# Interface mutations in a minibinder against an actinomycete ankyrin repeat protein

The target is an ankyrin repeat protein from Actinomycetes, possibly a single domain of it. Its site comprises an exposed strand edge, an adjoining acidic loop, and a neighbouring surface of polar and hydrophobic side chains.

Target sequence: MAEGRTPLWRAVFAGKPDNARALVAAGADPHRPMMSGWSPARLAAAGPTPDLFGPPATLSDHESALLTESTRLRSVLGETYLLGLGLACVAGIDVAETTRRLHATPCTRDDNDLAVVGASDVPGGTVLTQPMGYRPQQQDVHERLSPGTFCYALYENPKSGTQGSLSRNGVLVAADLFPAGEAMENEPSDQVLLAYTCRHDAIAYACALTGLRLPDARPITGPPDVWLRLPN

Starting binder, 78 residues: GKKEKLKFIAKALEKLAKELEKDDPELAKEFLKEVDKQKARIGDIDDDDDDIDDDEIRFFVPAKLVNLDEFNKRFFGV

In silico complex, binder last:
Amino acid sequence: MAEGRTPLWRAVFAGKPDNARALVAAGADPHRPMMSGWSPARLAAAGPTPDLFGPPATLSDHESALLTESTRLRSVLGETYLLGLGLACVAGIDVAETTRRLHATPCTRDDNDLAVVGASDVPGGTVLTQPMGYRPQQQDVHERLSPGTFCYALYENPKSGTQGSLSRNGVLVAADLFPAGEAMENEPSDQVLLAYTCRHDAIAYACALTGLRLPDARPITGPPDVWLRLPN
Amino acid sequence: GKKEKLKFIAKALEKLAKELEKDDPELAKEFLKEVDKQKARIGDIDDDDDDIDDDEIRFFVPAKLVNLDEFNKRFFGV
Repeated sequence: MAEGRTPLWRAVFAGKPDNARALVAAGADPHRPMMSGWSPARLAAAGPTPDLFGPPATLSDHESALLTESTRLRSVLGETYLLGLGLACVAGIDVAETTRRLHATPCTRDDNDLAVVGASDVPGGTVLTQPMGYRPQQQDVHERLSPGTFCYALYENPKSGTQGSLSRNGVLVAADLFPAGEAMENEPSDQVLLAYTCRHDAIAYACALTGLRLPDARPITGPPDVWLRLPN
Repeated sequence: GKKEKLKFIAKALEKLAKELEKDDPELAKEFLKEVDKQKARIGDIDDDDDDIDDDEIRFFVPAKLVNLDEFNKRFFGV
């Protein structure tokens, strides 16, 4: 079992290279295995200072592809933080199929109706948005969207901050209390990497995790491809 | 801010752990362990420095323990 994270690992994750250097000078080992294979040195190789501890560690082709795509997503999304945004990302289905699964009816925008959400086709799946509401993050939406696939959803709660959740194959898997937060010690390797590359950016994390390859921020910031009214 | 969000979540996890102690004491231990981690994180935050790293440790509440909508209403006000 990989060991949990150290102060050095946390310094790298937090983007504090001077702190990381001081810890190494004090005897911390940047190559010690931890965090599902993400030693401090391997984590650094995926970040902004890849040579922090000498020549960059080697990433696999798969790890490099995840790094490249998540970096691209963060760039095209920018520092998008939309207070009150509800968001659901569903892999592998388009808007037509999303509409069918939700039993939804095309409609016009109505910011006063929780049943009205925006939907956009993107490479890899569908983005569902609600500019000021949590409907995309509700359990029934998750479960209806996720048969045969995976749905990750967020609500940028004005009072308590971002709340998240995920469903797979028609069933809610978990509530995610700290979306885009520091990786848990027992997370799978890919999720540790994505937690790092998308840290502080829950929207980019949601997109990267579900394999949605957004070409720009419009599916998030609007206008969506279509407005849908969900049944009661 | 960040410090208040962490306190709110730690309190919510502690309440949930107490509700679980009778029915699933092993999972209650995991929730209390996470409470301790979040409380330690709170202690590391300087009240006077909003520039302190605000990385929250991720934590998943398994779906078998919660209805998502009831959980969100109870602990996040929606």

Initially, the binder's strand, residues 58–61, pairs with the target backbone at A175 and L177, with helices 1 and 3 supplying flanking contacts. All structures and binding changes described here are computational predictions, not experimental observations. Each round mutates the best design so far, and mutations are carried forward only where stated.

## The strand and its surroundings

In round 1, F60V with A63P produces looser predicted binding than the starting design. Binder F60 originally rests against target A174 and D176, and binder A63 shares a backbone hydrogen bond with target V173. The variant cannot be placed reliably. Proline lacks an amide hydrogen and may disturb the pairing, although its effect is not isolated.

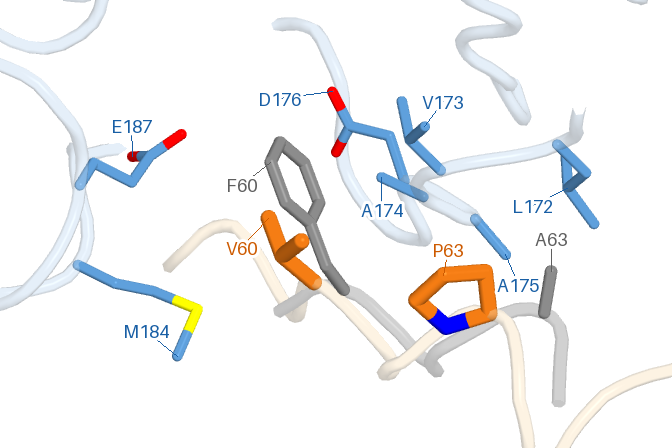
F60V and A63P near target L172–D176, with old side chains in gray, new ones in orange and target residues in blue. In every panel, a dashed line is a polar contact in that particular model; some don't hold up in repeat predictions, and the text doesn't count them.

Were the binder to take on E34Q and D54L, as in round 2, the result would be a large improvement in predicted binding. In helix 2, Q34 gains contact with target M184, and binder R41 forms a salt bridge with target E182. Binder loop position 54 gives up its hydrogen bond to target H200. Removing negative charge near an acidic surface plausibly helps, and both mutations are carried forward.

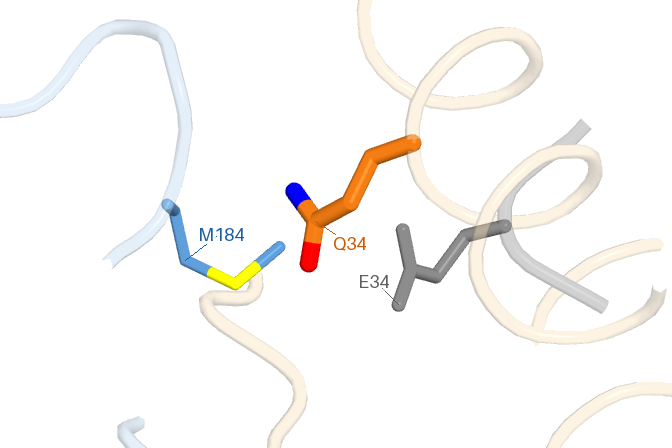
E34Q beside target M184.

In round 3, R58E with L68K sharply lowers predicted binding, leaving no dependable model of the complex. Binder R58 normally forms salt bridges with target D176 and E187, which would be expected to repel glutamate. L68, in helix 3, nestles against target Q139, S165 and L172, where a charge may be poorly accommodated.

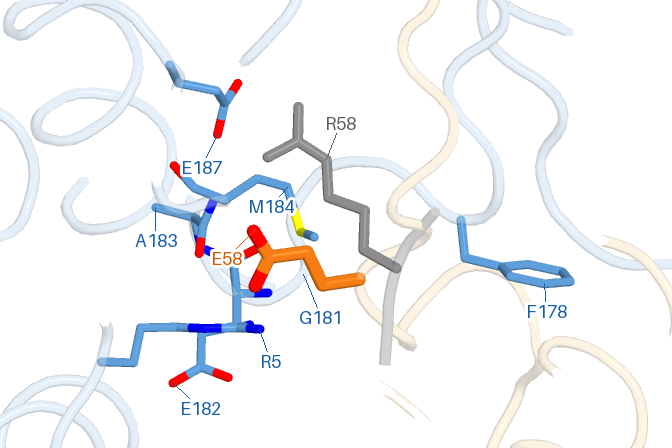
R58E, overlaid on the earlier pose, near target F178, E182 and E187.

The predicted affinity of the round 4 variant, E56R with L68T, sinks far below that of the best design so far. Binder loop residue E56 previously touches target F13 and bonds to the backbone of target E182. The new arrangement is uncertain, but threonine may be too short and polar to replace leucine.

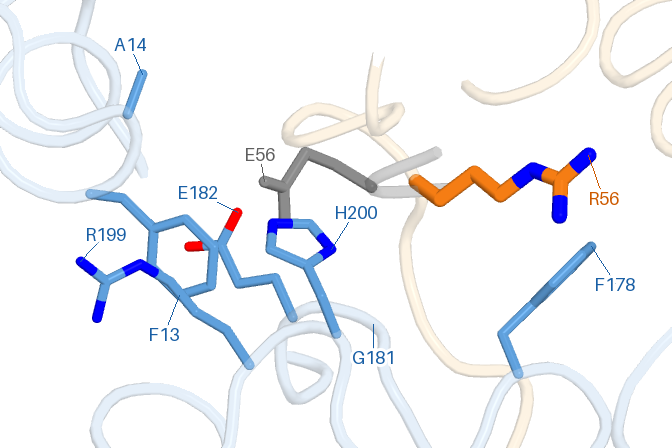
E56R with target F13, E182, R199 and H200.

The round 5 variant, carrying K5R, D55S, A63P and F75L, is predicted to bind much worse. Beforehand, binder K5 hydrogen-bonds to the backbone of target S160, while binder D55 and F75 make only glancing contacts. Proline just beyond the strand is again a suspect, but with no reliable placement the cause remains open.

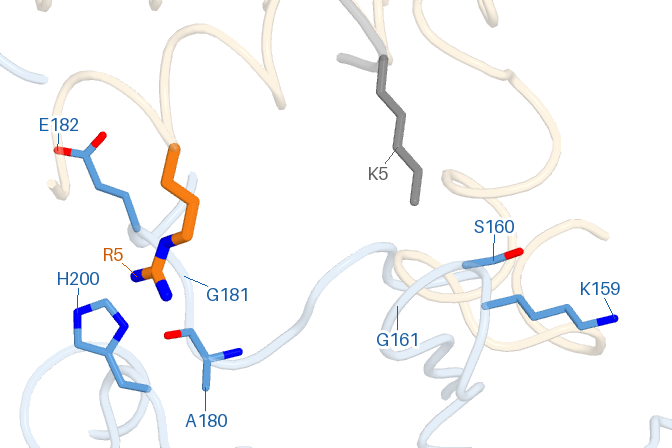
Binder K5R, overlaid on the earlier pose, near target K159, S160 and G161.

In round 6, R41K with R58E produces far looser predicted binding than the best design so far, and the binder's position is unresolved. Lysine preserves the charge with which binder R41 engages target E182. Charge reversal at binder position 58, opposite target D176 and E187, therefore seems the likelier cause.

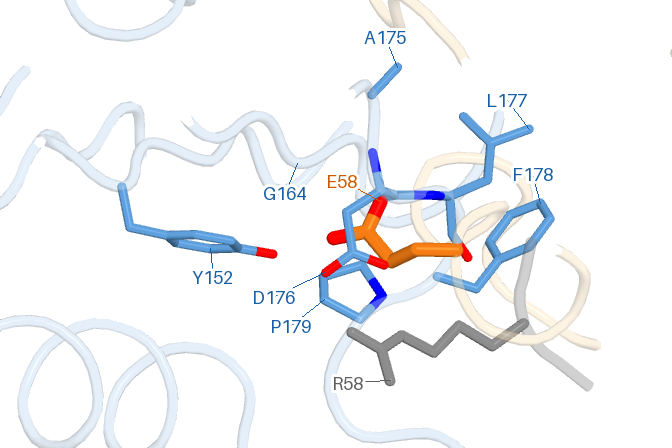
R58E, superposed on the earlier pose, near target D176, L177 and F178.

Were the binder to adopt R58N and D69Q, as in round 7, the computed result would be a large loss of binding. D69, in helix 3, ordinarily contacts target Q138 and hydrogen-bonds to the backbone of target Q139. No trustworthy complex emerges, but a short, neutral asparagine cannot reproduce the salt bridges of binder R58, so avoiding repulsion may not be enough.

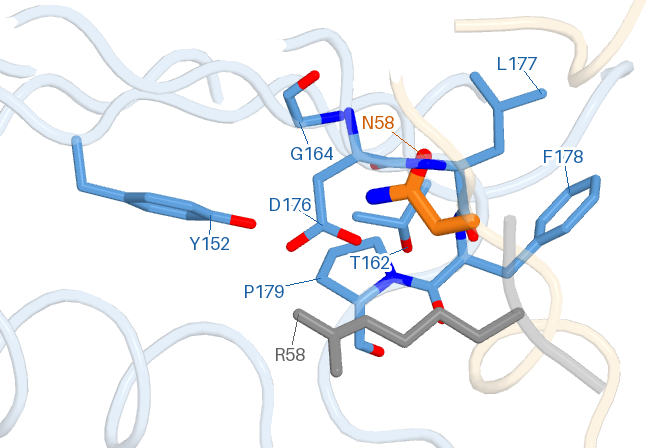
R58N, superposed on the earlier pose, near target D176–P179.

In round 8, the combination of G1S, A12Y, D23E and E56N greatly lowers modelled binding. The first three positions make no persistent target contact before or after. Binder N56 only grazes target G181 and E182, losing the contact with target F13 and the backbone bond to E182. These losses may contribute, as may changes within the binder.

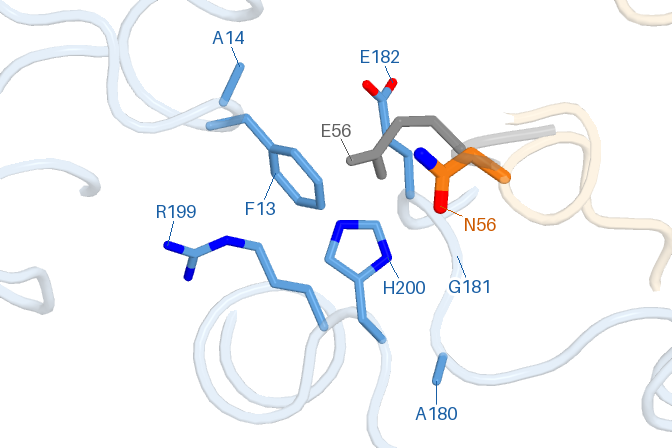
E56N with target F13, G181 and E182.

## The flanking helices and the strand edge

The computed affinity of the round 9 variant, L68I with F71W, falls far below that of the best design so far. In helix 3, I68 keeps the backbone bond to target Q139 but trades target L172 for A175. Binder W71 retains target L177 and loses A175. Both replacements are hydrophobic, suggesting that shape matters on this surface.

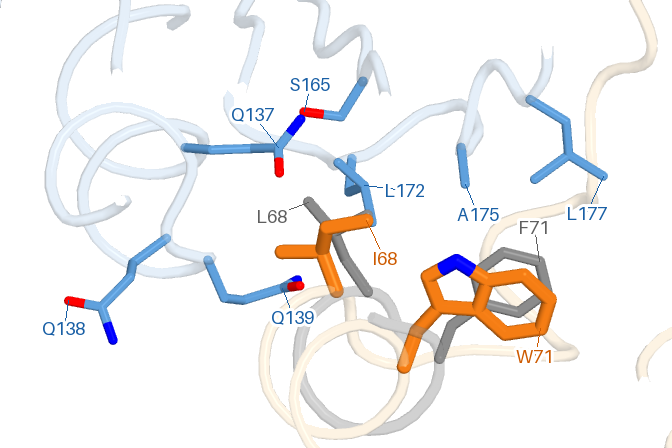
L68I and F71W with target Q139, S165, L172, A175 and L177.

The round 10 variant, R58E with A63P, is expected to bind much worse. Its contacts cannot be assigned with confidence, but the mutations plausibly disturb both ends of the binder strand: the salt bridges to target D176 and E187, and the backbone pairing with target V173.

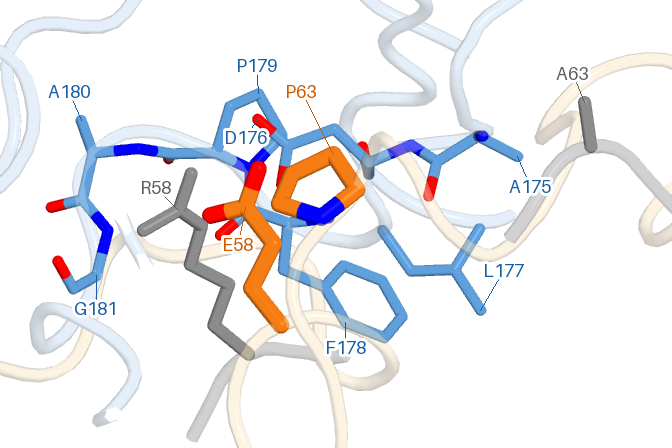
R58E and A63P, overlaid on the earlier pose, near target A175–G181.

In round 11, I9E, E56G, N67Q and F76H together produce far looser predicted binding. Binder G56 keeps its backbone bond to target E182, and binder Q67 remains peripheral. In helix 3, H76 retains polar contacts but loses the phenylalanine's packing against target L177 and F178, while E9 in helix 1 sets a charge against that same F178. Poorer coverage of this hydrophobic patch is a reasonable explanation.

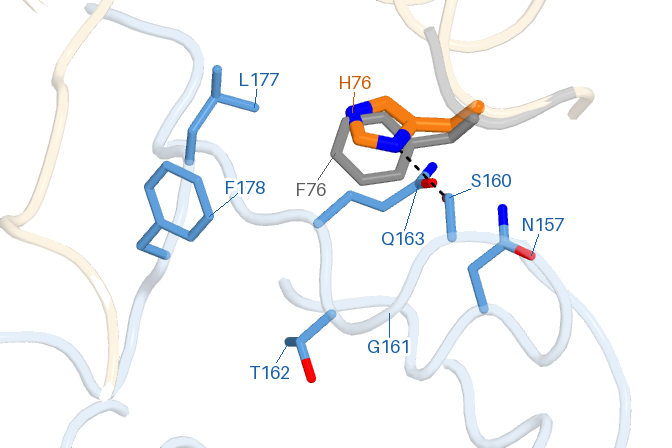
F76H with target N157, S160, Q163, L177 and F178.

Were the binder to take on K5Q, I57F, F71L and R74E, as in round 12, the result would be improved predicted binding. Binder Q5 keeps the hydrogen bond to target S160 and adds packing there, and binder L71 still covers target A175 and L177. Binder F57 only brushes the target, and E74 has no steady partner. Elsewhere, binder F31 and L54 reach target M184 and F178, respectively, although binder E56 loses its backbone bond. The gain may be distributed, and all four mutations are carried forward.

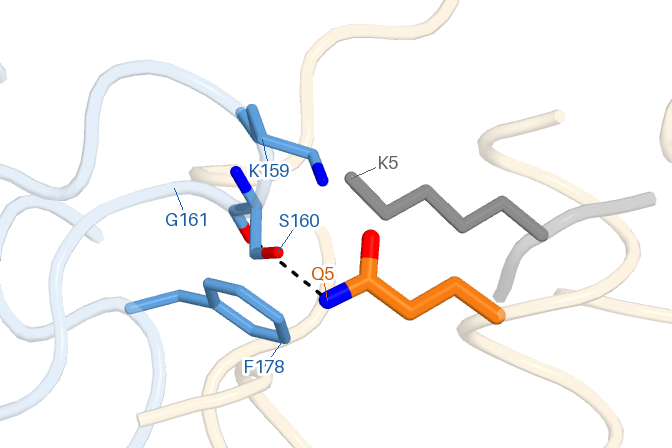
K5Q with target K159, S160, G161 and F178.

In round 13, F59R with F76R strongly lowers predicted binding. The binder shifts, and its strand residue R59 gains a salt bridge to target D176. Binder R76, however, contacts only target Y134, abandoning the surface around target S160, Q163, L177 and F178. The new polar contacts apparently cannot offset the lost aromatic packing.

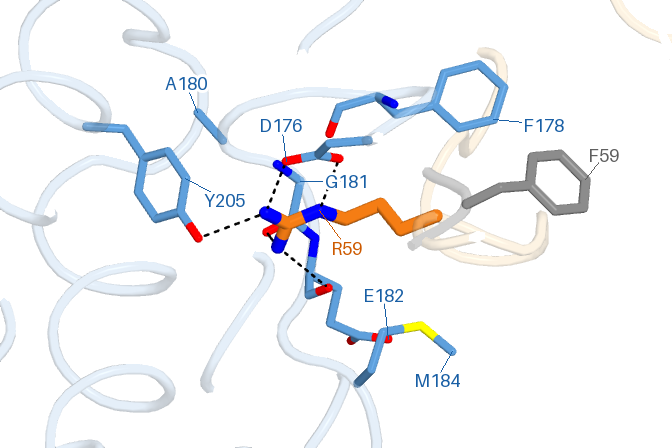
F59R with target D176, F178, G181, M184 and Y205.

## The acidic loop and the adjoining strand surface

The modelled affinity of the round 14 variant, K37F with D53H, drops far below that of the best design so far. In helix 2, position 37 loses its salt bridge to target E185 and finds no replacement, while binder H53 settles against target H200. Helix 1 contacts also rearrange, so the salt bridge need not be the cause.

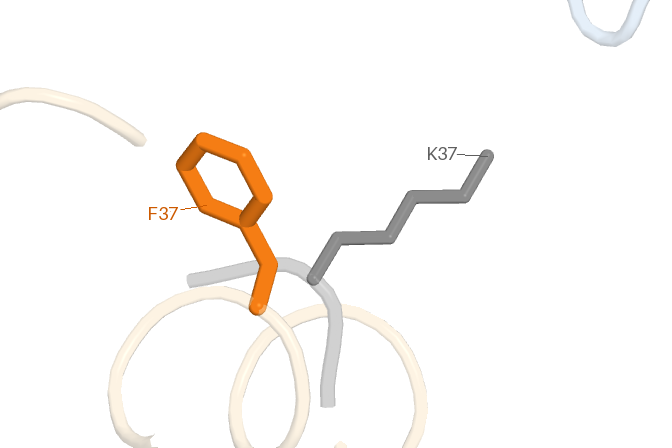
K37F, with the old binder overlaid on the new pose and no target residue near enough to draw.

The round 15 variant, K37E with F60L, is predicted to bind better. Binder E37 forms a salt bridge with target R5, despite lying near the like-charged target E185. In the binder strand, L60 retains contact with target D176, M184 and E187, while binder Q38 and R58 gain hydrogen bonds to target E182. This reorganized polar network may explain the gain, and both mutations are carried forward.

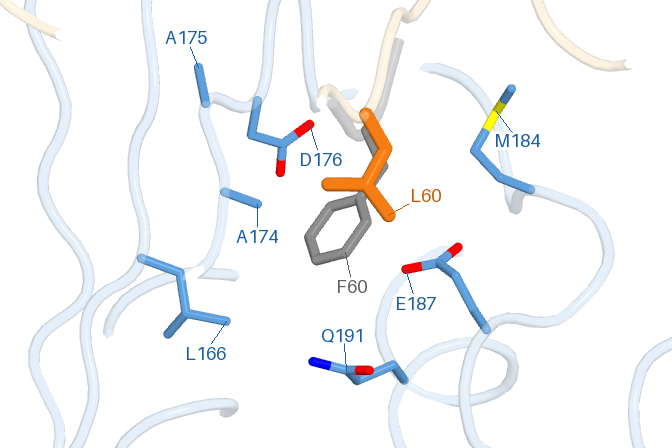
F60L with target A174, D176, M184, E187 and Q191.

In round 16, E37N, F57Y, V61L and A63Y produce far looser computed binding, with no well-defined placement. Asparagine cannot keep the salt bridge to target R5, while binder position 57 has little contact to lose. Binder V61 and A63 previously pair with the backbone of target A175 and V173, where larger side chains may obstruct close approach.

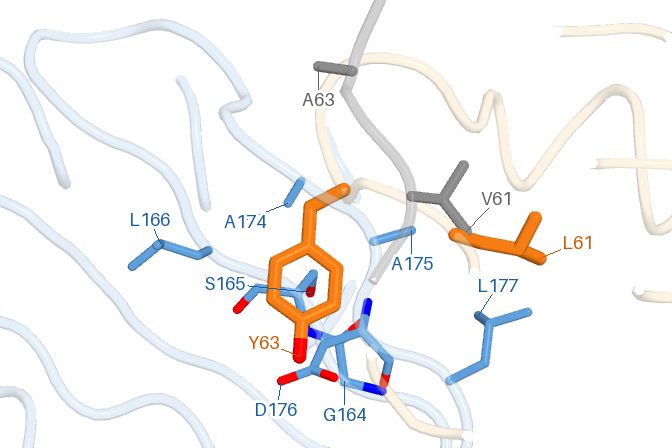
A63Y and V61L, overlaid on the earlier pose, near target S165 and A174–L177.

Were the binder to adopt F57I and L68K, as in round 17, the predicted result would be a large loss of binding. Binder I57 stays marginal, whereas K68 loses the leucine's contacts with target Q139, S165 and L172. This fits the expected cost of burying a charge there.

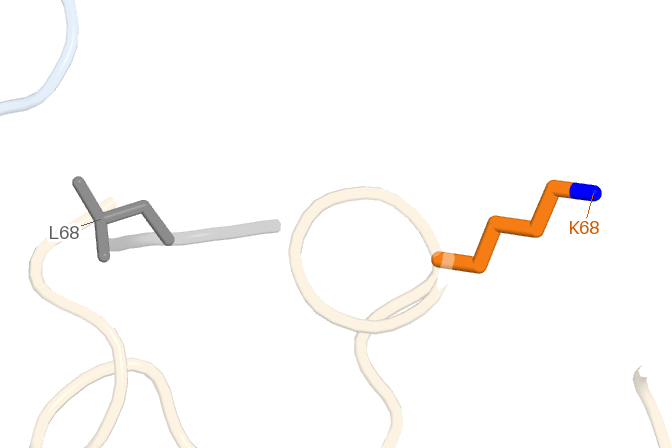
L68K, with the old binder overlaid on the new pose and no target residue within drawing range.

## The resulting interface

The best design overall comes from round 15 and is predicted to bind far better than the start. It carries K5Q, E34Q, K37E, D54L, I57F, F60L, F71L and R74E.

Final sequence: GKKEQLKFIAKALEKLAKELEKDDPELAKEFLKQVDEQKARIGDIDDDDDDIDLDEFRFLVPAKLVNLDELNKEFFGV

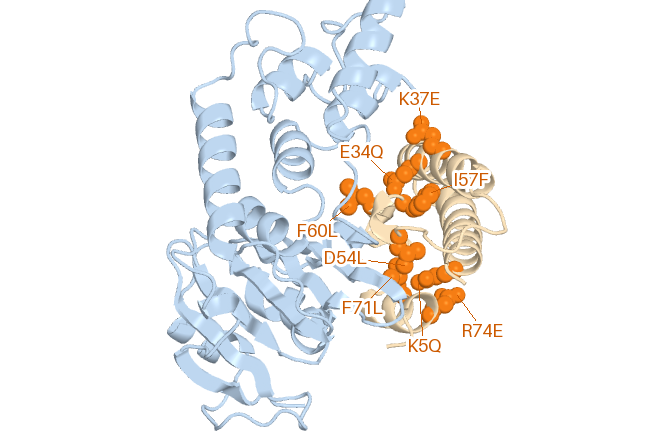
The final complex, with the target in pale blue, the binder in pale orange and side chains that differ from the start as orange spheres.

Because no mutation is tested alone, preferences at individual positions are inferences. The predictions favor a binder whose F59, V61 and A63 pair with the backbone of target L177, A175 and V173, with arginine at binder position 58 engaging target D176 and E187. They also favor leucine at binder position 68 against target Q139 and L172, phenylalanine at 76 over target L177 and F178, and hydrophobic binder residues at 6 and 9 beside target F178.

Leucine suffices at binder positions 60 and 71. Helix 2 is well served by neutral glutamine at 34 and by a charged residue at 37 that finds an opposite charge on the target. The predictions disfavor combinations that remove the binder's arginine at 58, put proline or a bulky residue at 63, introduce lysine or β-branching at 68, or replace the phenylalanine at 76 with a polar side chain.